# Editing a minibinder against a ubiquitin-like domain-containing protein

The target was a ubiquitin-like domain-containing protein from the BOP clade.

Target sequence: MRIMVWTLRGDRVALDVDGATTTVAQAKGMVMARERVPVAMQRLFFAGCHLDDDNRTLAGYGVQHDSVLFLGLRLRAADTTPCQYVRVALLCHREIPFFS

Starting binder: SEELEKEIELILEIIEDAVERAEKDFEKEPSEKLEIRLNMIKMYAGELYEKSKNPEIKKRIKKVIKIITKLMILLIEKKLEEIEEKLNQ

Computed backbone of the complex, before any changes:
Amino acid sequence: MRIMVWTLRGDRVALDVDGATTTVAQAKGMVMARERVPVAMQRLFFAGCHLDDDNRTLAGYGVQHDSVLFLGLRLRAADTTPCQYVRVALLCHREIPFFS
Amino acid sequence: SEELEKEIELILEIIEDAVERAEKDFEKEPSEKLEIRLNMIKMYAGELYEKSKNPEIKKRIKKVIKIITKLMILLIEKKLEEIEEKLNQ
């Protein structure tokens, strides 16, 4: 199964994953290899929702072939405000029509 | 801390590259996609500026904010051109 991760650079990074078994944590590991962002600083978003359980599969969140995820970034040492979540979720929601 | 400032610098390097990419893509990319990219970069730049205590890092962030502001002004003109094209159909 192929998925795309949209980054701040405007790039869509293609990942080849197992559609049944790949977890959010494993996907973040693949992103780290490509984008050099520590896993702990990554947040992945799909369909306006934060994939906040690293042990859950991508399929469990409804991620399918050619799904587009967003790579959000966080400061680990300042685990702060819901405002960052709201802003990213709103931007992701606005982007869904543009990816079709 | 030092750990926070290291994380700030990592994200700053990413958004510096992202804004450079947005400049290169500006003419060919639809205004709606550019707007989302620029708003995301602006959001991160604001957070980094607020949380950093390092003057050198803050100076780099201000430079990013200046470039973003310039691009957002240009984006308004780009949106107007796209609207005019639709009205002339």
């Amino acid at each position: 199964m192929r998925i795309m991760v949209w980054t701040l650079r405007g790039d869509r990074v293609a990942l080849d994953v197992d559609g049944a078994t790949t977890t959010v944590a494993q996907a973040k590991g693949m992103v780290m290899a490509r984008e050099r962002v520590p896993v702990a600083m990554q947040r992945l978003f799909f369909a306006g929702c934060h994939l906040d359980d690293d042990n859950r599969t991508l399929a469990g969140y409804g991620v399918q072939h050619d799904s587009v995820l967003f790579l959000g970034l966080r400061l680990r040492a300042a685990d702060t405000t819901p405002c960052q979540y709201v802003r990213v979720a709103l931007l992701c929601h606005r982007e869904i029509p543009f990816f079709s | 801390s030092e750990e926070l400032e290291k994380e700030i610098e990592l994200i700053l390097e990413i958004i510096e590259d992202a804004v450079e990419r947005a400049e290169k893509d500006f003419e060919k990319e639809p205004s709606e996609k550019l707007e989302i990219r620029l708003n995301m970069i602006k959001m991160y730049a604001g957070e980094l500026y607020e949380k950093s205590k390092n003057p050198e890092i803050k100076k780099r962030i201000k430079k990013v904010i200046k470039i973003i502001t310039k691009l957002m002004i240009l984006l308004i003109e780009k949106k107007l051109e796209e609207i005019e094209e639709k009205l002339n159909q």

All structures and binding outcomes here were predicted by computation, not measured.

## L4Y, R37K and K51L

The L4Y/R37K/K51L variant was predicted to bind less tightly than the starting binder, which remained the parent sequence. K37 traded arginine's hydrogen bond to the target's R9 backbone for a salt bridge with target D11. Y4 lost target A77, while L51 gained target L75. The binder also shifted, parting its E7 from target R76.

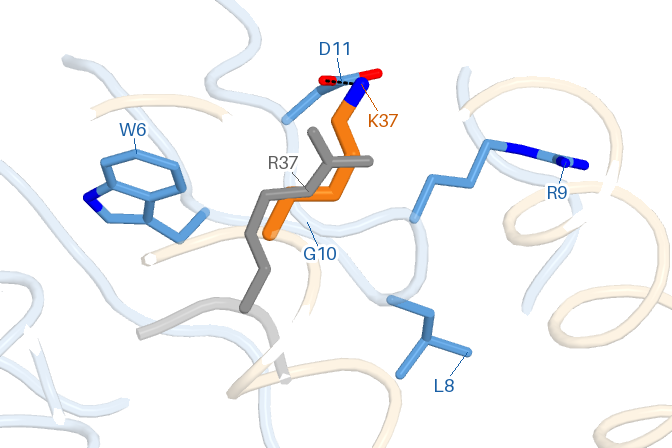
R37K beside target R9 and D11, with the old side chain gray, the new orange and target residues blue. In every panel, a dashed line is a polar contact in that particular model; the text goes by what most predictions agree on, which may be fewer bonds.

## K33W and I36F

Computationally, the binder carrying K33W and I36F bound more favorably than the parent sequence. In helix 2, W33 kept target W6, added P97 and F98, and removed a positive charge near target R12. F36 exchanged target E95 for the hydrophobic F70, L91, I96 and F98. The rings probably suited this greasy surface, and both edits were carried forward.

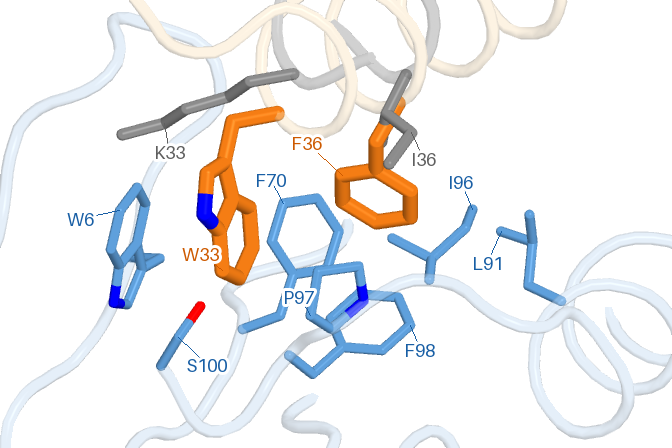
K33W and I36F with target W6, F70 and F98.

## W33A, R37Y and K86E

For W33A, R37Y and K86E, predicted binding was sharply down. A33 retained only target W6, and Y37 gained packing but lost the hydrogen bond to target R9. The binder shifted, its L10 leaving target P38 and M41. Position 86, in helix 3, made no lasting contact either way.

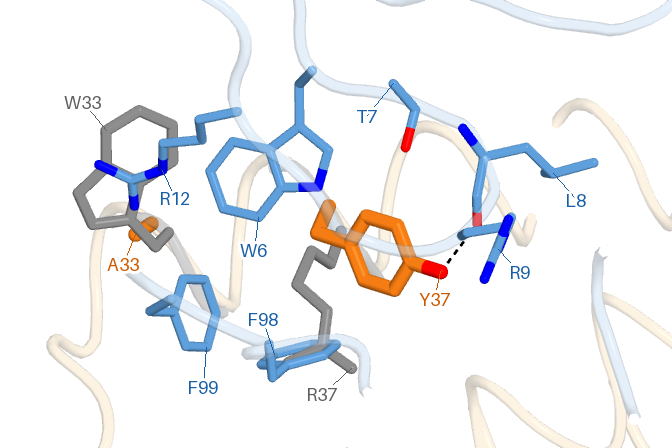
R37Y and W33A near target W6 and R9, with the old binder overlaid on the new pose.

## R37P, E47S and L48E

The R37P/E47S/L48E variant was expected to bind far less tightly and could not be placed reliably. Proline may have disrupted helix 2 while removing arginine's bonds to the target backbone. The other edits replaced residues that had rested against target L75.

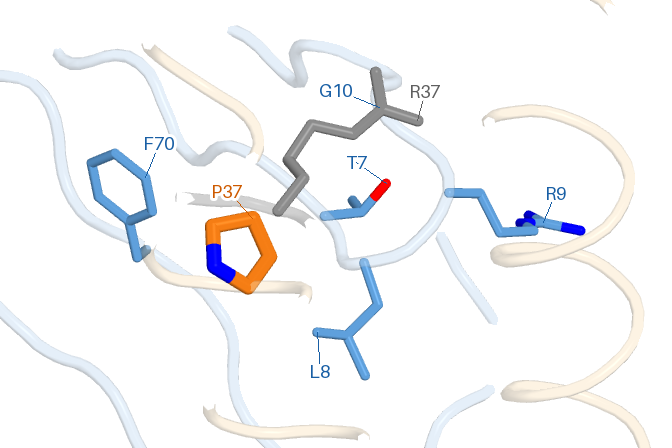
R37P with target L8, R9 and G10.

## E7I, I8Q and Y44A

Modeled with E7I, I8Q and Y44A, the binder compared very unfavorably with the parent sequence, and its placement was uncertain. E7 had hydrogen-bonded to the target backbone at R76 and A77, and Y44 at L73, which neither new side chain could do. I8 had touched target L75.

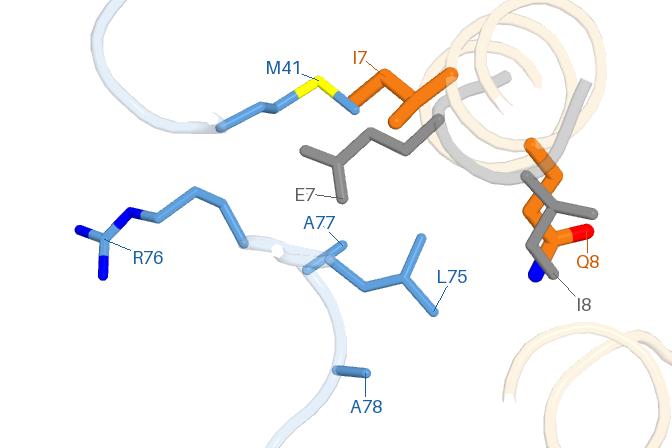
E7I and I8Q near target L75 and R76, overlaid on the earlier pose.

## F36L and M40W

The prediction for F36L and M40W was a steep drop in binding. Of F36's four target partners, L36 kept only L91. W40 retained target L8 and F70 and added L71 and V88, so broader contact there did not rescue the variant.

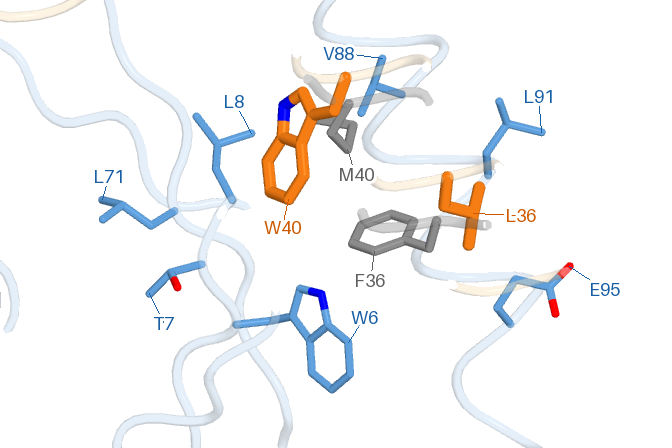
M40W and F36L with target L8, V88 and L91.

## I15L, F36N and Y44A

The I15L/F36N/Y44A variant was predicted to bind much more weakly. In a shifted pose, polar N36 kept only target F70, while A44 lost target L8 and the backbone bond to L73. Position 15 only grazed the target before and after.

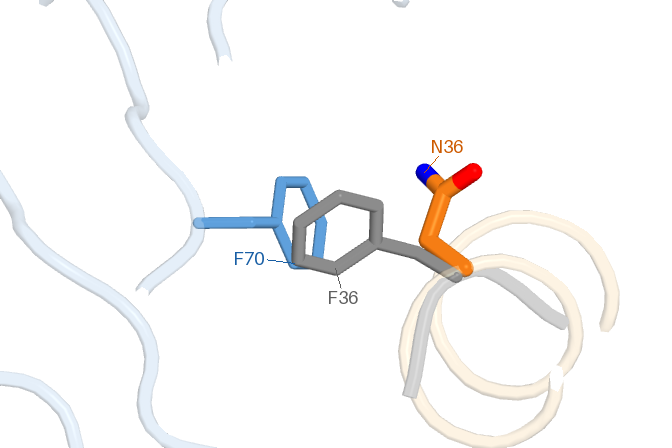
F36N beside target F70, with the old binder overlaid on the new pose.

## R37M and E47L

Computationally, the binder carrying R37M and E47L bound less favorably. L47 still touched target L75. M37 lay against target L8 but lost the backbone hydrogen bonds to L8 and R9, plausibly the costlier change.

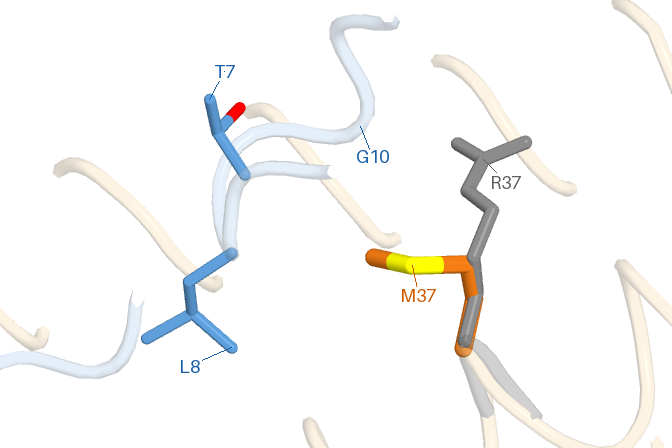
R37M near target L8 and G10, with the old binder overlaid on the new pose.

## I11M, P30S and M43I

With I11M, P30S and M43I, predicted binding was up. In helix 1, M11 kept target M41, L73 and L75 and added R74. I43 met target Y85, where methionine had only brushed Q84. Loop residue S30 made no steady contact, but neighboring E29 gained a salt bridge with target R12. All three edits joined the parent sequence, their separate contributions unknown.

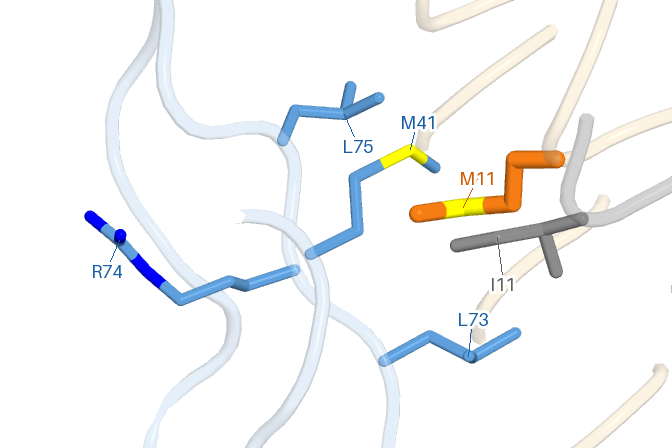
I11M with target M41, L73, R74 and L75.

## E32G, I41M and I83A

The E32G/I41M/I83A variant was predicted to bind about as tightly as the parent sequence and was not kept. G32 removed a negative charge near target E95, and its backbone bonded to target H93 and E95. Hydrogen bonds lost at binder E7 and E47 may have offset this. M41 still touched target L8, and position 83 stayed outside the interface.

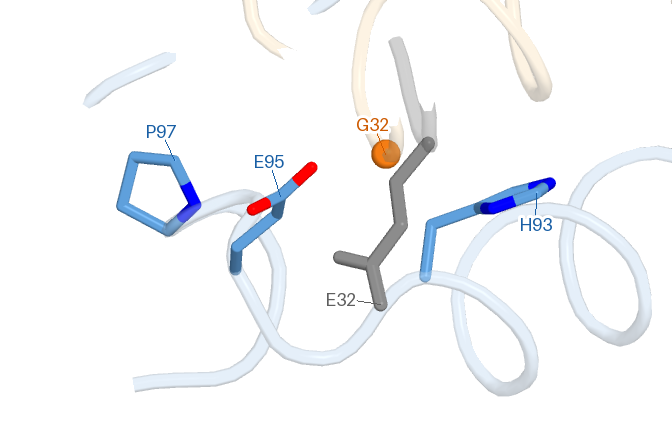
E32G with target H93 and E95.

## R21I and F36T

Modeled with R21I and F36T, the binder fared worse than the parent sequence. I21 stayed against target R9 but lost the salt bridge to D11. Small, polar T36 touched target H93 instead of F70 and A89, probably a poor exchange for the ring's packing.

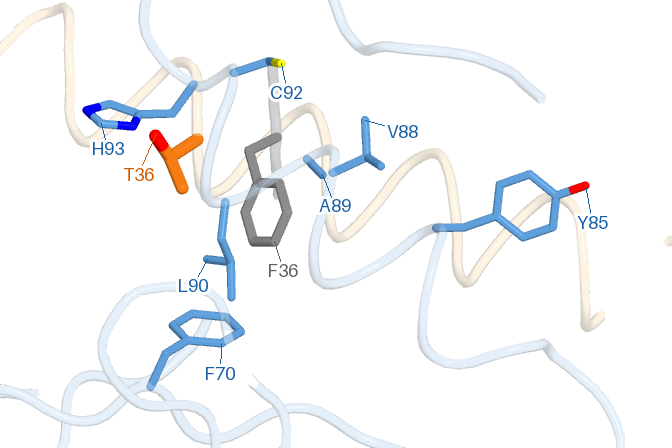
F36T with target F70, A89 and H93.

## A18R, F36Q and R37L

For A18R, F36Q and R37L, predicted binding fell steeply, leaving no dependable structure. A18 had nestled against target L8 and R9, where a bulky positive residue might fit poorly. The binder also gave up F36's ring and R37's hydrogen-bonding side chain.

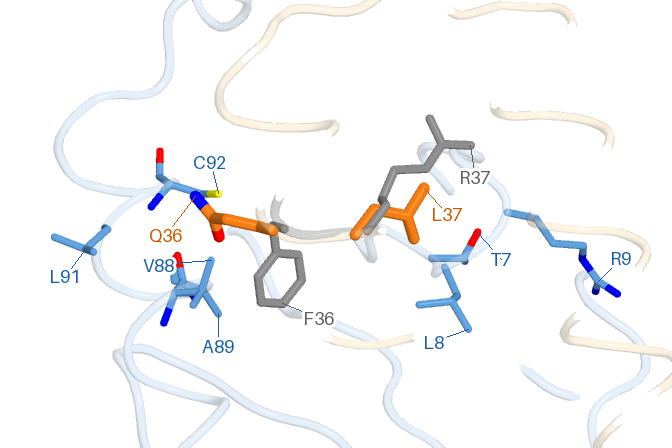
F36Q and R37L near target L8 and A89, overlaid on the earlier pose.

## F36Y, R37F and M40W

The F36Y/R37F/M40W variant was expected to bind far less tightly. The original residues had contacted the target around L8 and F70. Three aromatics may have crowded that patch, but the modeled placement was too uncertain to tell.

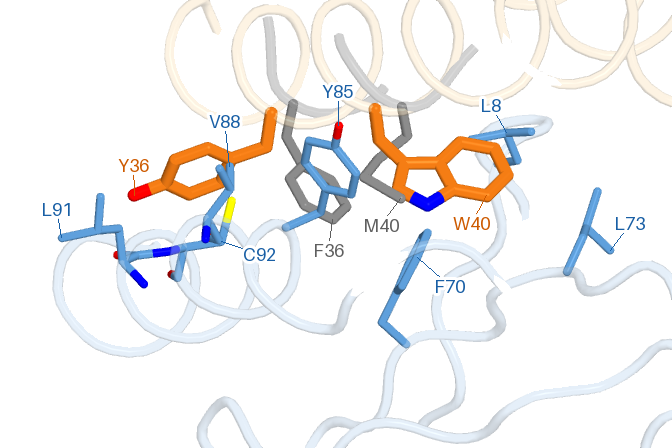
F36Y and M40W near target L8 and F70, overlaid on the earlier pose.

## E3K, E32P and Y44I

Computationally, the binder carrying E3K, E32P and Y44I bound less favorably. K3 turned a salt bridge with target R76 into a meeting of like charges. I44 still touched target L73 but lost the bond to its backbone and the contact with L8. P32 remained against target E95.

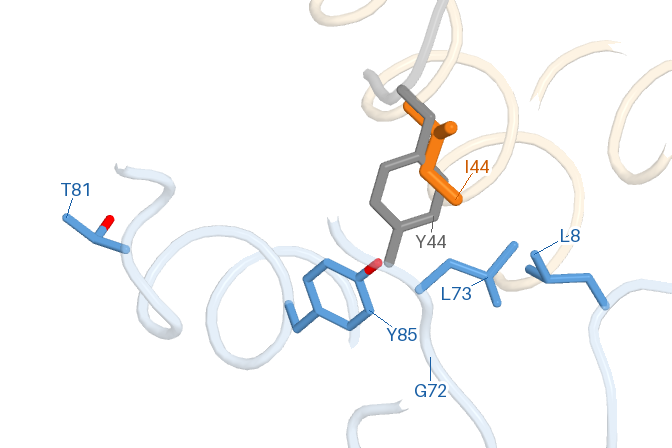
Y44I with target L8 and L73.

## R21K and E29R

With R21K and E29R, predicted binding was down. K21 preserved the salt bridge to target D11 but brought its charge close to target R9. Reversing the charge at binder position 29 removed the bridge to target R12.

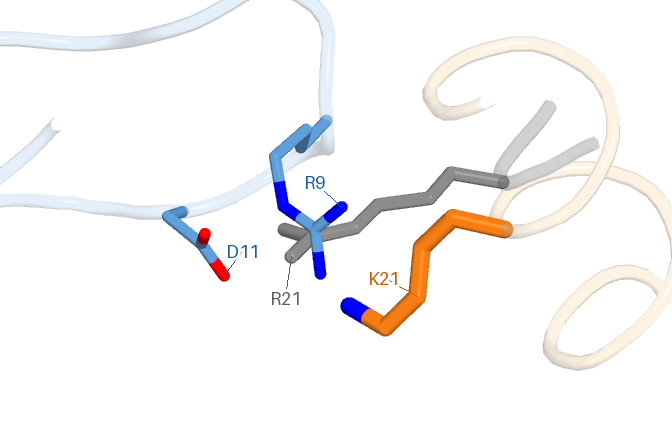
R21K with target R9 and D11.

## D17E, R21D and E29Q

The D17E/R21D/E29Q variant was predicted to bind less tightly. E17 kept the salt bridge to target R9, and D21 switched its bridge from target D11 to that same arginine. Neutral Q29 scarcely reached target R12. Doubling up on one partner may not have repaid losing two others.

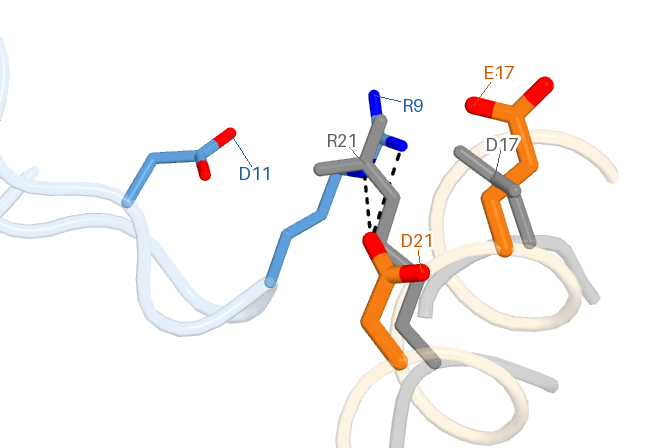
R21D and D17E with target R9 and D11.

## L10E and R21Q

In the model, the binder carrying L10E and R21Q bound comparably to the parent sequence, which was retained. Like leucine, E10 lay against target P38 and M41. Q21 kept target R9 but lost the bridge to D11, suggesting that this bridge was dispensable.

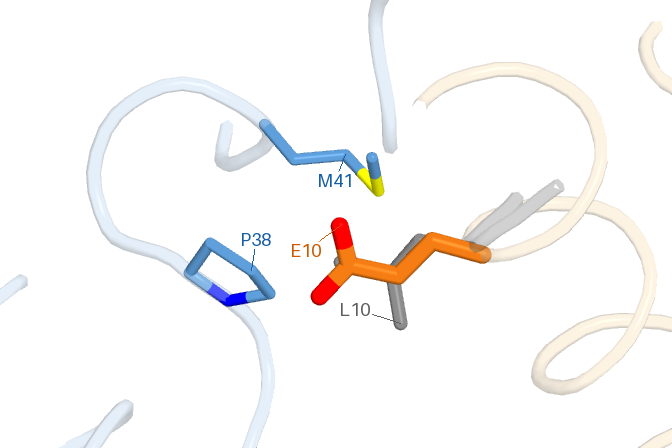
L10E with target P38 and M41.

## E29W, F36M and R37N

The prediction for E29W, F36M and R37N was much weaker binding. W29 traded the bridge with target R12 for contacts with G10, F98 and F99. M36 still reached target F70, but the shorter N37 kept only the backbone bond to target L8.

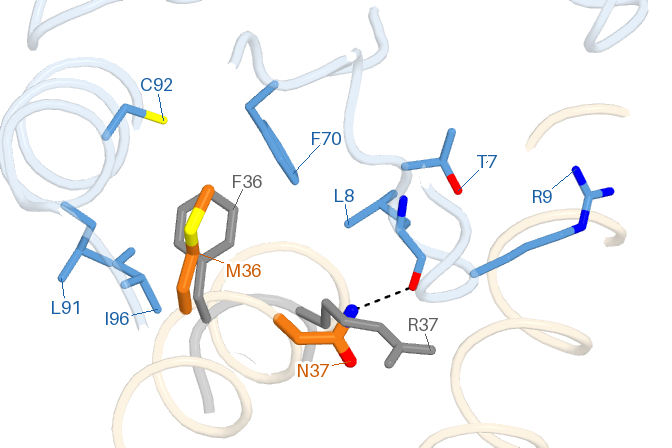
F36M and R37N with target L8, F70 and I96.

## The final design

The best design carried I11M, P30S, K33W, I36F and M43I. It was predicted to bind far better than the starting binder, with a confidently modeled interface.

Final binder: SEELEKEIELMLEIIEDAVERAEKDFEKESSEWLEFRLNMIKIYAGELYEKSKNPEIKKRIKKVIKIITKLMILLIEKKLEEIEEKLNQ

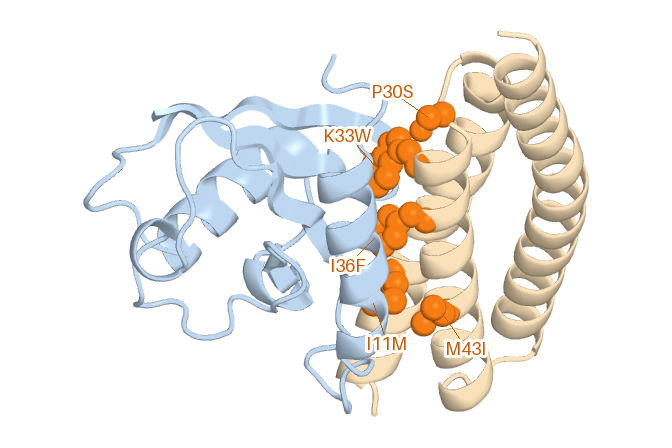
The final complex, with the target pale blue, the binder pale orange and changed side chains as orange spheres.

## What this target wants

The predictions favored aromatic W33 and F36 on the binder, facing the target's W6, F70 and F98. They also favored side chains that hydrogen-bond to the target backbone: R37 to L8 and R9, Y44 to L73, and E7 to R76 and A77. Every variant replacing F36, R37 or Y44 did worse, although each carried other edits too.

Around these, the preferred binder set hydrophobic I8, M11 and L48 against target L75, and I43 against target Y85. Its acidic E3, D17 and E29 paired with target R76, R9 and R12, respectively. Binder positions 10, 21 and 32 tolerated some change. The predictions argued against reversing the charges at binder positions 3 and 29 and, more tentatively, against tryptophan at 40 or proline in the middle of helix 2.